Student: How does the starting design, an antibody Fv, sit on this helix-turn-helix domain-containing protein from Streptosporangiales?

Target: MSRRKENTMAIKPSPDPSSGFRLLRPEEAADRLGISRTKIYALLRRGEIRSVKIDGLRRISTTALEDYVADLERQVGAA

Starting design: VH: EVQLVESGGGLVKPGGSLRLSCAASGYTISKSSIHWVRQAPGKGLEWIGYILPSSGDTHYNEKFKTRFTISVDKAKNSAYLQMNSLRAEDTAVYYCTRTGTGKSGFAYWGQGTLVTVSS VL: DIQMTQSPSSLSASVGDRVTITCRASEDIDDELAWYQQKPGKVPKLLIYDADTLQTGVPSRFSGTGSGTDYTLTISSLQPEDVATYFCQQEYTDSFTFGQGTKLEIK

Predicted structure:
Amino acid sequence: MSRRKENTMAIKPSPDPSSGFRLLRPEEAADRLGISRTKIYALLRRGEIRSVKIDGLRRISTTALEDYVADLERQVGAA
Amino acid sequence: EVQLVESGGGLVKPGGSLRLSCAASGYTISKSSIHWVRQAPGKGLEWIGYILPSSGDTHYNEKFKTRFTISVDKAKNSAYLQMNSLRAEDTAVYYCTRTGTGKSGFAYWGQGTLVTVSS
Amino acid sequence: DIQMTQSPSSLSASVGDRVTITCRASEDIDDELAWYQQKPGKVPKLLIYDADTLQTGVPSRFSGTGSGTDYTLTISSLQPEDVATYFCQQEYTDSFTFGQGTKLEIK
Repeated sequence: MSRRKENTMAIKPSPDPSSGFRLLRPEEAADRLGISRTKIYALLRRGEIRSVKIDGLRRISTTALEDYVADLERQVGAA
Repeated sequence: EVQLVESGGGLVKPGGSLRLSCAASGYTISKSSIHWVRQAPGKGLEWIGYILPSSGDTHYNEKFKTRFTISVDKAKNSAYLQMNSLRAEDTAVYYCTRTGTGKSGFAYWGQGTLVTVSS
Repeated sequence: DIQMTQSPSSLSASVGDRVTITCRASEDIDDELAWYQQKPGKVPKLLIYDADTLQTGVPSRFSGTGSGTDYTLTISSLQPEDVATYFCQQEYTDSFTFGQGTKLEIK
């Protein structure tokens, strides 16, 4: 289900990510975390970051990504 | 301490069914995937499948996909392996396992529970 | 599914020997490989993950190397307590395949 937008290529301001709910591809989530594609898939398989499947495609909500980062910050703070 | 404890093994006749339990303690089971691995007597390790407890998504070794089902009960902090249509070759010690937090590799193993399938 | 082939199937070595065990994946697994030790009568124990990272508490005589499809576990100086069966495992896909195992004995 990704045949929208990139084929129509209208120039519009991108939505502010903070203004709406978003579902990220694993690669997009990896970019935001600054980690490799291999590592984001490892996180998904370990269950360390929540995800959903939509038509067999794995997606990560921005909320799940934020919760993962918050969990990491708590682990550092507890040390 | 993170601990995993398997139970529910025993003697069952061919064609029978058995449900194994994996009780997790020292962490919330929804925080990590749970895997099942078995080892027939004198043989190697064989990966069965895993579940992502937060979503319930499962992945299986194709060898077992039609006969074995992994599930989770978050309220009991436990995972389960339902085994149906059992055969003699399913005789094995069954383990539940998980990775260490933030790491690859199965760092935590239960003690295993023996399933014997015999007439 | 990715097949993992270990060699040798078994070996005997003397205390103090350098021991190597190899693991070959049927396709590139991008260093997503773990090594396990299983002593007789015991549950498996993680030795190495991510191909070369030593698990906490594992003696430094154990090391992992390799990339792509070819990986090696090395014991730099074999000790009596290293009698065990050793397994590799890929974690690159959703199938988490183990190798067949390598049984190590002391002469």

Tutor: All structures and outcomes here are computed, with no experimental confirmation. H: and L: mark the heavy and light chains, each numbered sequentially; unprefixed residues are the target's.

The binder gathers around a helix ending in Arg45 and Arg46. H:Ser33 hydrogen-bonds to their backbone, H:Thr99, H:Lys103 and H:Ser104 engage Arg46, and L:Tyr92 and L:Phe96 meet Arg45. L:Asp30 holds Thr38. Salt bridges join L:Glu32 and L:Asp50 to Lys39, H:Asp57 to Arg58, and H:Lys31 to Asp71.

Student: True or false: relative to the start, H:p.Leu52Trp is predicted to favor binding.

Tutor: False; it is predicted to disfavor binding strongly. In CDR-H2, H:Leu52 lightly brushes Leu44, Arg45, Gly47 and Arg58. The mutant has no reliable placement on the target, perhaps because tryptophan overfills that space.

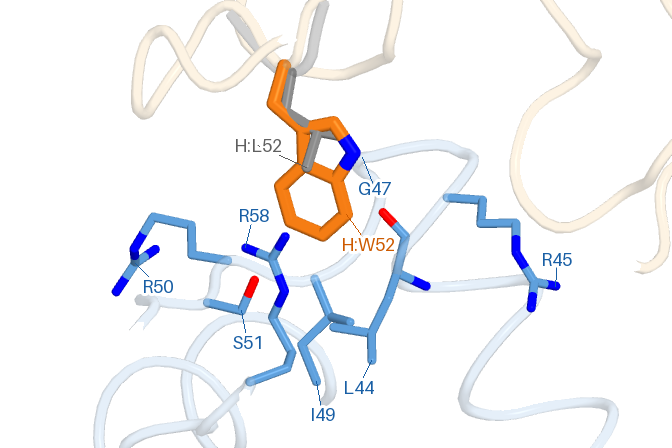
H:p.Leu52Trp overlaid on the earlier pose near Leu44, Arg45, Gly47 and Arg58, with the old side chain gray, the new one orange and target residues blue. Here and below, any dashes link polar atoms that lie close in one sampled model; the discussion ignores those that don't recur across predictions.

Student: How does H:p.Lys103Asn together with L:p.Asp30Tyr change predicted affinity?

Tutor: It probably lowers it sharply. H:Lys103 in CDR-H3 makes a backbone hydrogen bond to Arg46, while L:Asp30 in CDR-L1 hydrogen-bonds to Thr38 and rests against it. How this mutant docks is uncertain, and neither change can be blamed individually.

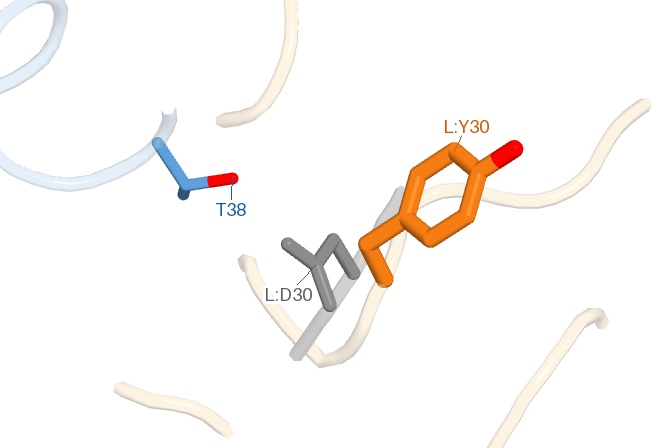
L:p.Asp30Tyr overlaid on the earlier pose beside Thr38.

Student: Tell me whether H:p.Asp57Glu tends to improve or spoil modelled binding.

Tutor: It tends to improve it. In CDR-H2, aspartate pairs with Arg58, whereas glutamate bridges to both Arg58 and Lys53. Its extra methylene plausibly brings the negative charge within better reach of these basic strand residues. This becomes the best design so far.

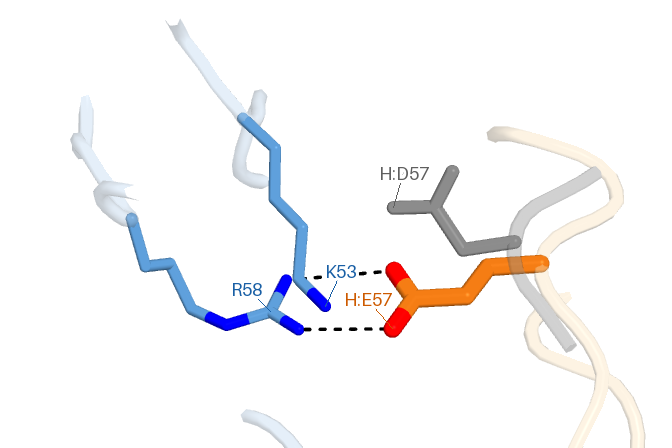
H:p.Asp57Glu with Lys53 and Arg58.

Student: If we make H:p.Ser54Tyr and L:p.Tyr92Phe, do we lose predicted affinity?

Tutor: No, we gain it, and both changes carry forward. H:Ser54 in CDR-H2 only grazes Arg50; tyrosine lies against it and hydrogen-bonds to Ser51, including its backbone. In CDR-L3, either ring at L:92 contacts Thr38, and the backbone hydrogen bond to Arg45 persists. The new contacts suggest that H:Tyr54 helps, but the pair cannot settle the credit.

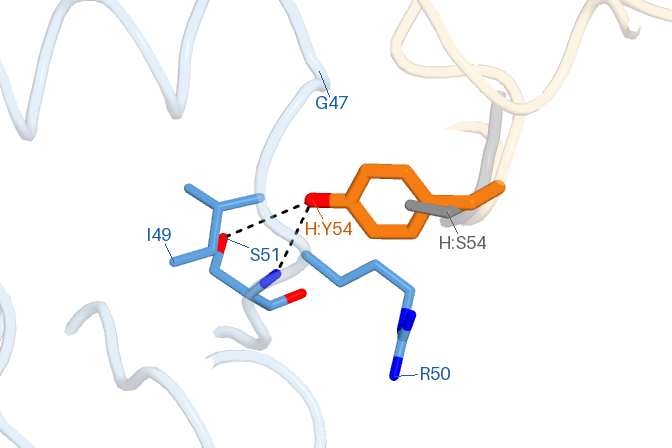
H:p.Ser54Tyr with Gly47, Ile49, Arg50 and Ser51.

Student: Evaluate H:p.Thr101Asp: better predicted binder, worse, or equivalent?

Tutor: A much worse predicted binder. H:Thr101 in CDR-H3 sits at the edge of contact with Glu48 and Gln75, and the mutant finds no dependable binding position. Aspartate may be repelled by Glu48, an acidic spot on a largely basic surface.

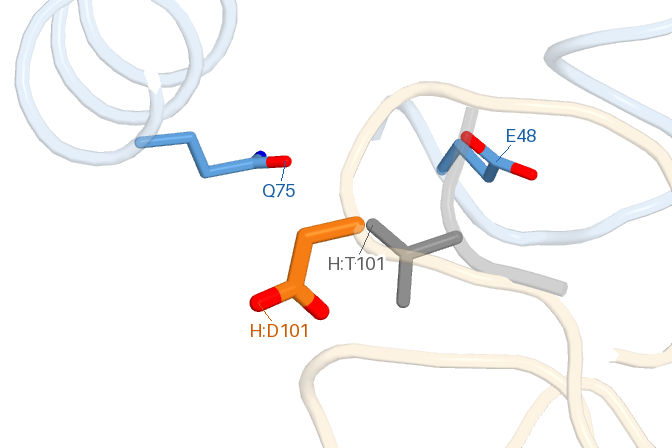
H:p.Thr101Asp with Glu48 and Gln75.

Student: True or false: against the best design so far, H:p.Thr99Ile with L:p.Phe92Trp is expected to favor binding.

Tutor: False; binding is expected to suffer badly. H:Thr99 in CDR-H3 presses against Arg46, and L:Phe92 engages Thr38 and Arg45. Both replacements are larger, so crowding is plausible, but the mutant's placement is too uncertain to show it or to separate the changes.

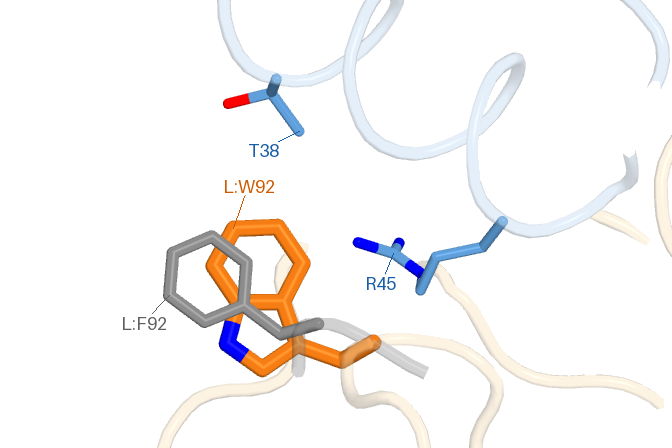
L:p.Phe92Trp with Thr38 and Arg45.

Student: How does H:p.Ser55Asn change computed affinity?

Tutor: It probably raises it. Serine at this CDR-H2 position has no consistent target contact, and asparagine just reaches Ser51. So faint a contact hardly explains the gain. The mutant is now the best design so far.

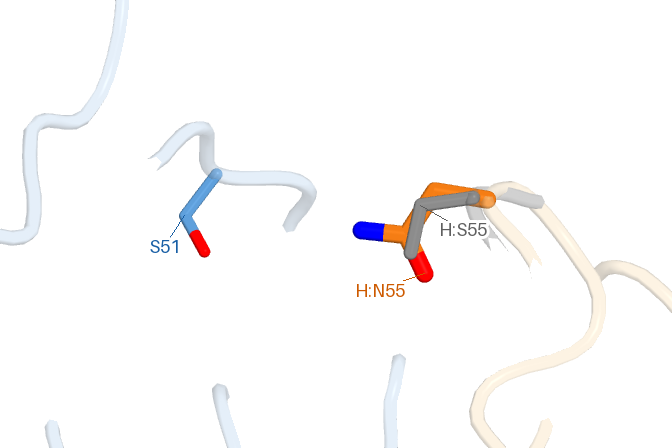
H:p.Ser55Asn beside Ser51.

Student: Is L:p.Phe92Leu predicted to improve or spoil binding?

Tutor: It tends to spoil it in the predictions. The backbone hydrogen bond to Arg45 survives, but the packing against Thr38 disappears. Leucine is hydrophobic too, yet apparently lacks the ring's reach and flat face.

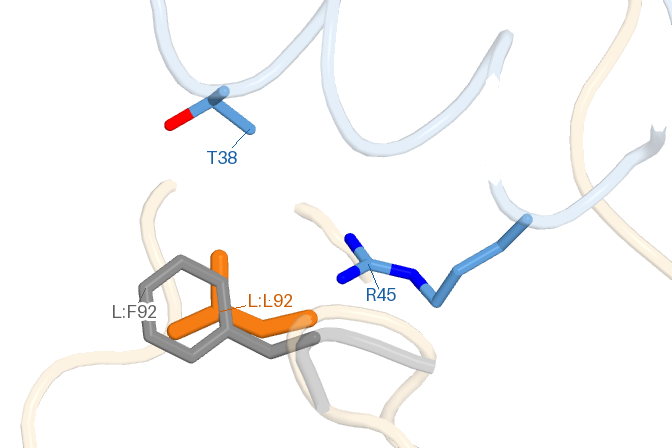
L:p.Phe92Leu with Thr38 and Arg45.

Student: If we make H:p.Ser104Gly, do we lose modelled affinity?

Tutor: No, it stays about the same. Serine hydrogen-bonds to Arg46, while glycine is scarcely in contact with it. That bond therefore seems dispensable, though without a gain H:Ser104 stays.

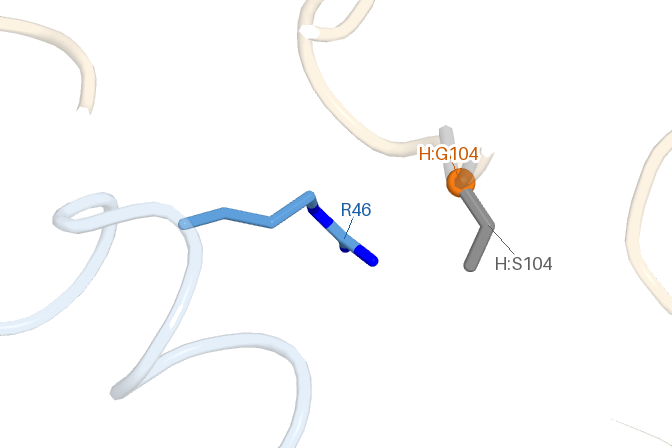
H:p.Ser104Gly beside Arg46.

Student: Evaluate L:p.Asp31Gly: is the predicted binder better, worse, or equivalent?

Tutor: Roughly equivalent. Neither residue at this CDR-L1 position keeps contact with the target, so removing the acid presumably costs little. L:Asp31 remains.

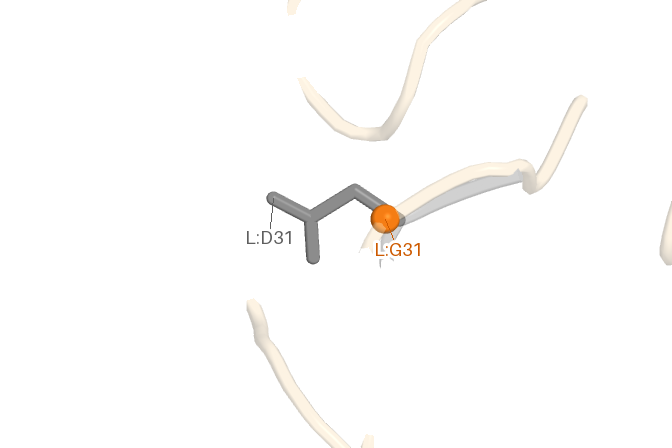
L:p.Asp31Gly, with no target residue near enough to draw.

Student: True or false: L:p.Thr93Trp would favor modelled binding over the best design so far.

Tutor: False; it is modelled to disfavor binding. Threonine in CDR-L3 skims Arg45, and tryptophan skims Arg37 as well. The large ring gains no firm packing, but these contacts leave the loss unexplained.

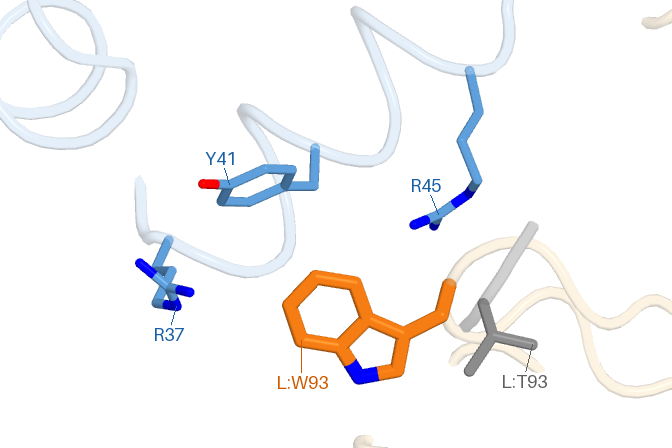
L:p.Thr93Trp with Arg37, Tyr41 and Arg45.

Student: How does H:p.Ser104His change expected affinity?

Tutor: It probably lowers it greatly. Histidine keeps a hydrogen bond to Arg46 and adds packing against Lys39 and Arg46, but the backbone bond from H:Lys103 to Arg46 is lost. Since glycine is tolerated, small size seems to matter here: the ring may push CDR-H3 out of position.

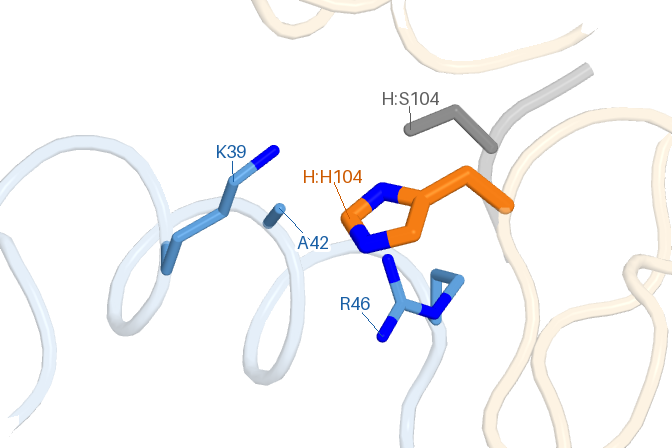
H:p.Ser104His with Lys39, Ala42 and Arg46.

Student: Does L:p.Glu32Gly tend to improve or spoil computed binding?

Tutor: It tends to spoil it. This CDR-L1 glutamate rests on Thr38 and pairs with Lys39; glycine does neither. L:Asp30 also loses its packing on Thr38, and L:Asp50 its salt bridge to Lys39, suggesting that L:Glu32 steadies the whole patch.

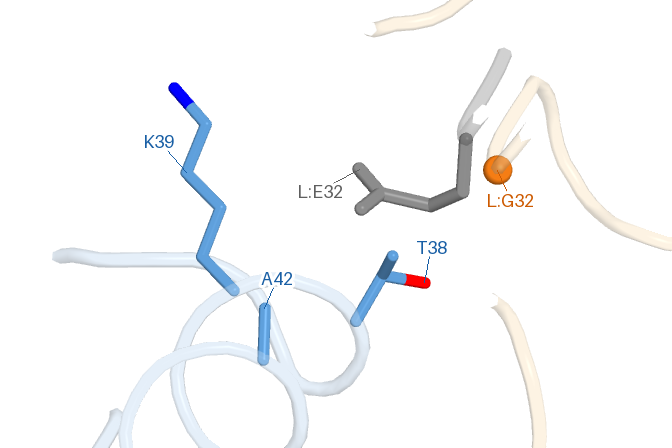
L:p.Glu32Gly with Thr38, Lys39 and Ala42.

Student: If we make H:p.Tyr54Trp, do we lose predicted affinity?

Tutor: Yes, it falls steeply. Tryptophan lies against Arg50 and Ser51 but forfeits tyrosine's hydrogen bond to the Ser51 backbone. Aromatic bulk alone seems insufficient; tyrosine's shape and hydroxyl probably suit this strand edge.

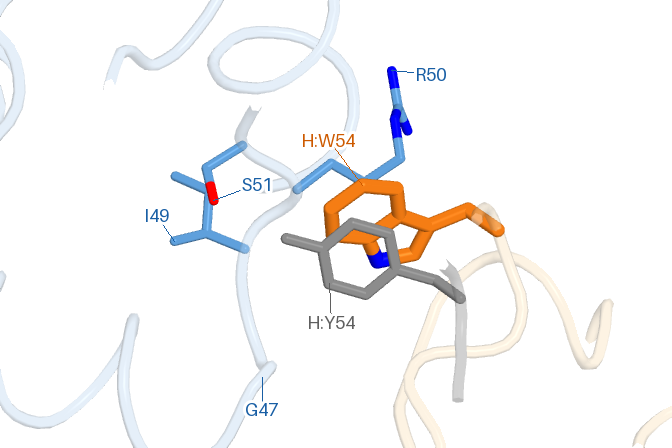
H:p.Tyr54Trp with Gly47, Ile49, Arg50 and Ser51.

Student: Evaluate L:p.Asp50Glu: better, worse, or equivalent in the predictions?

Tutor: About equivalent. Either acid at this CDR-L2 position forms the salt bridge with Lys39, whose flexible side chain can presumably accommodate both lengths. L:Asp50 is retained.

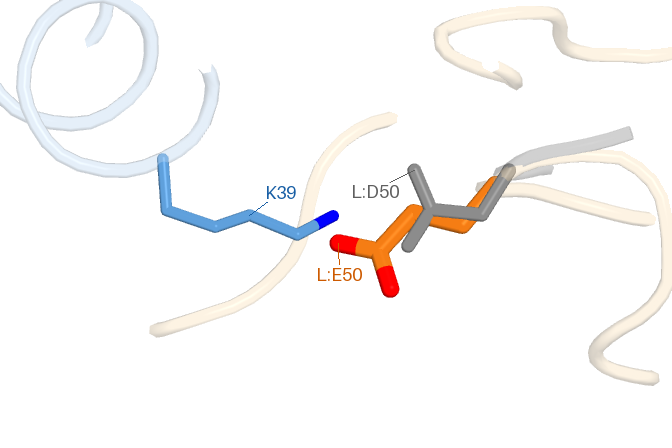
L:p.Asp50Glu beside Lys39.

Student: True or false: compared with the best design so far, L:p.Asp50Arg is predicted to favor binding.

Tutor: False; predicted binding is far weaker. Arginine gives up the Lys39 salt bridge and makes no lasting target contact. The links from L:Glu32 to Lys39 and H:Ser104 to Arg46 vanish too. Like charges probably repel here, unsettling the neighbors.

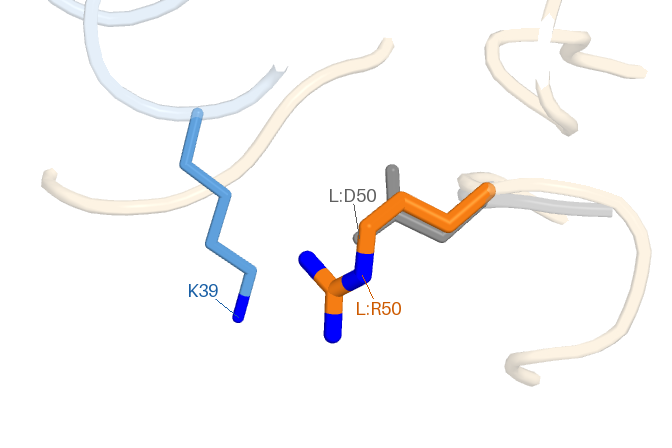
L:p.Asp50Arg beside Lys39.

Student: Which design comes out best overall?

Tutor: The one carrying H:p.Ser54Tyr, H:p.Ser55Asn, H:p.Asp57Glu and L:p.Tyr92Phe. It is predicted to bind far better than the start, with moderate confidence in the interface.

Final design: VH: EVQLVESGGGLVKPGGSLRLSCAASGYTISKSSIHWVRQAPGKGLEWIGYILPYNGETHYNEKFKTRFTISVDKAKNSAYLQMNSLRAEDTAVYYCTRTGTGKSGFAYWGQGTLVTVSS VL: DIQMTQSPSSLSASVGDRVTITCRASEDIDDELAWYQQKPGKVPKLLIYDADTLQTGVPSRFSGTGSGTDYTLTISSLQPEDVATYFCQQEFTDSFTFGQGTKLEIK

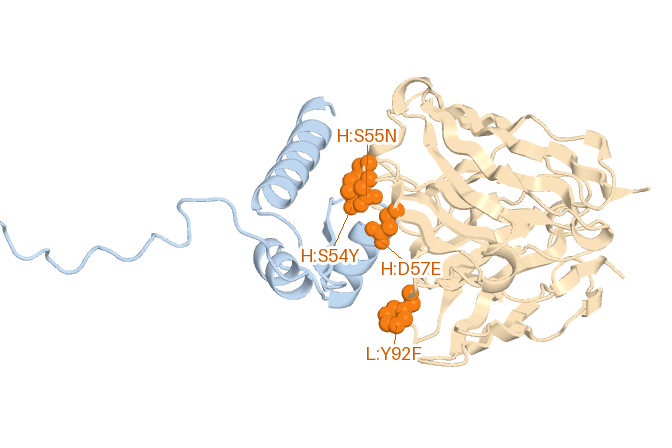
The final complex, with the target pale blue, the binder pale orange and side chains that differ from the start as orange spheres.

Student: What does this target want from a binder?

Tutor: The predictions favor close contact around Arg45 and Arg46. H:Ser33, H:Thr99 and the H:Lys103 backbone hold Arg46, while H:Tyr50, L:Asp94 and L:Phe96 lie against Arg45, though none of these is changed alone. H:104 does best small, and L:92 with a six-membered ring against Thr38.

They also favor acids opposite the flanking positive charges: glutamate at L:32 and either acid at L:50 for Lys39, and glutamate at H:57 for Arg58, although its Lys53 bridge is absent from the final model. Near Arg50 and Ser51, they prefer tyrosine at H:54, combining packing with a hydrogen bond, and asparagine at H:55.

They argue against tryptophan at H:52, H:54 or L:93, histidine at H:104, leucine at L:92, stripping the L:32 side chain, and placing like charges near Glu48 or Lys39.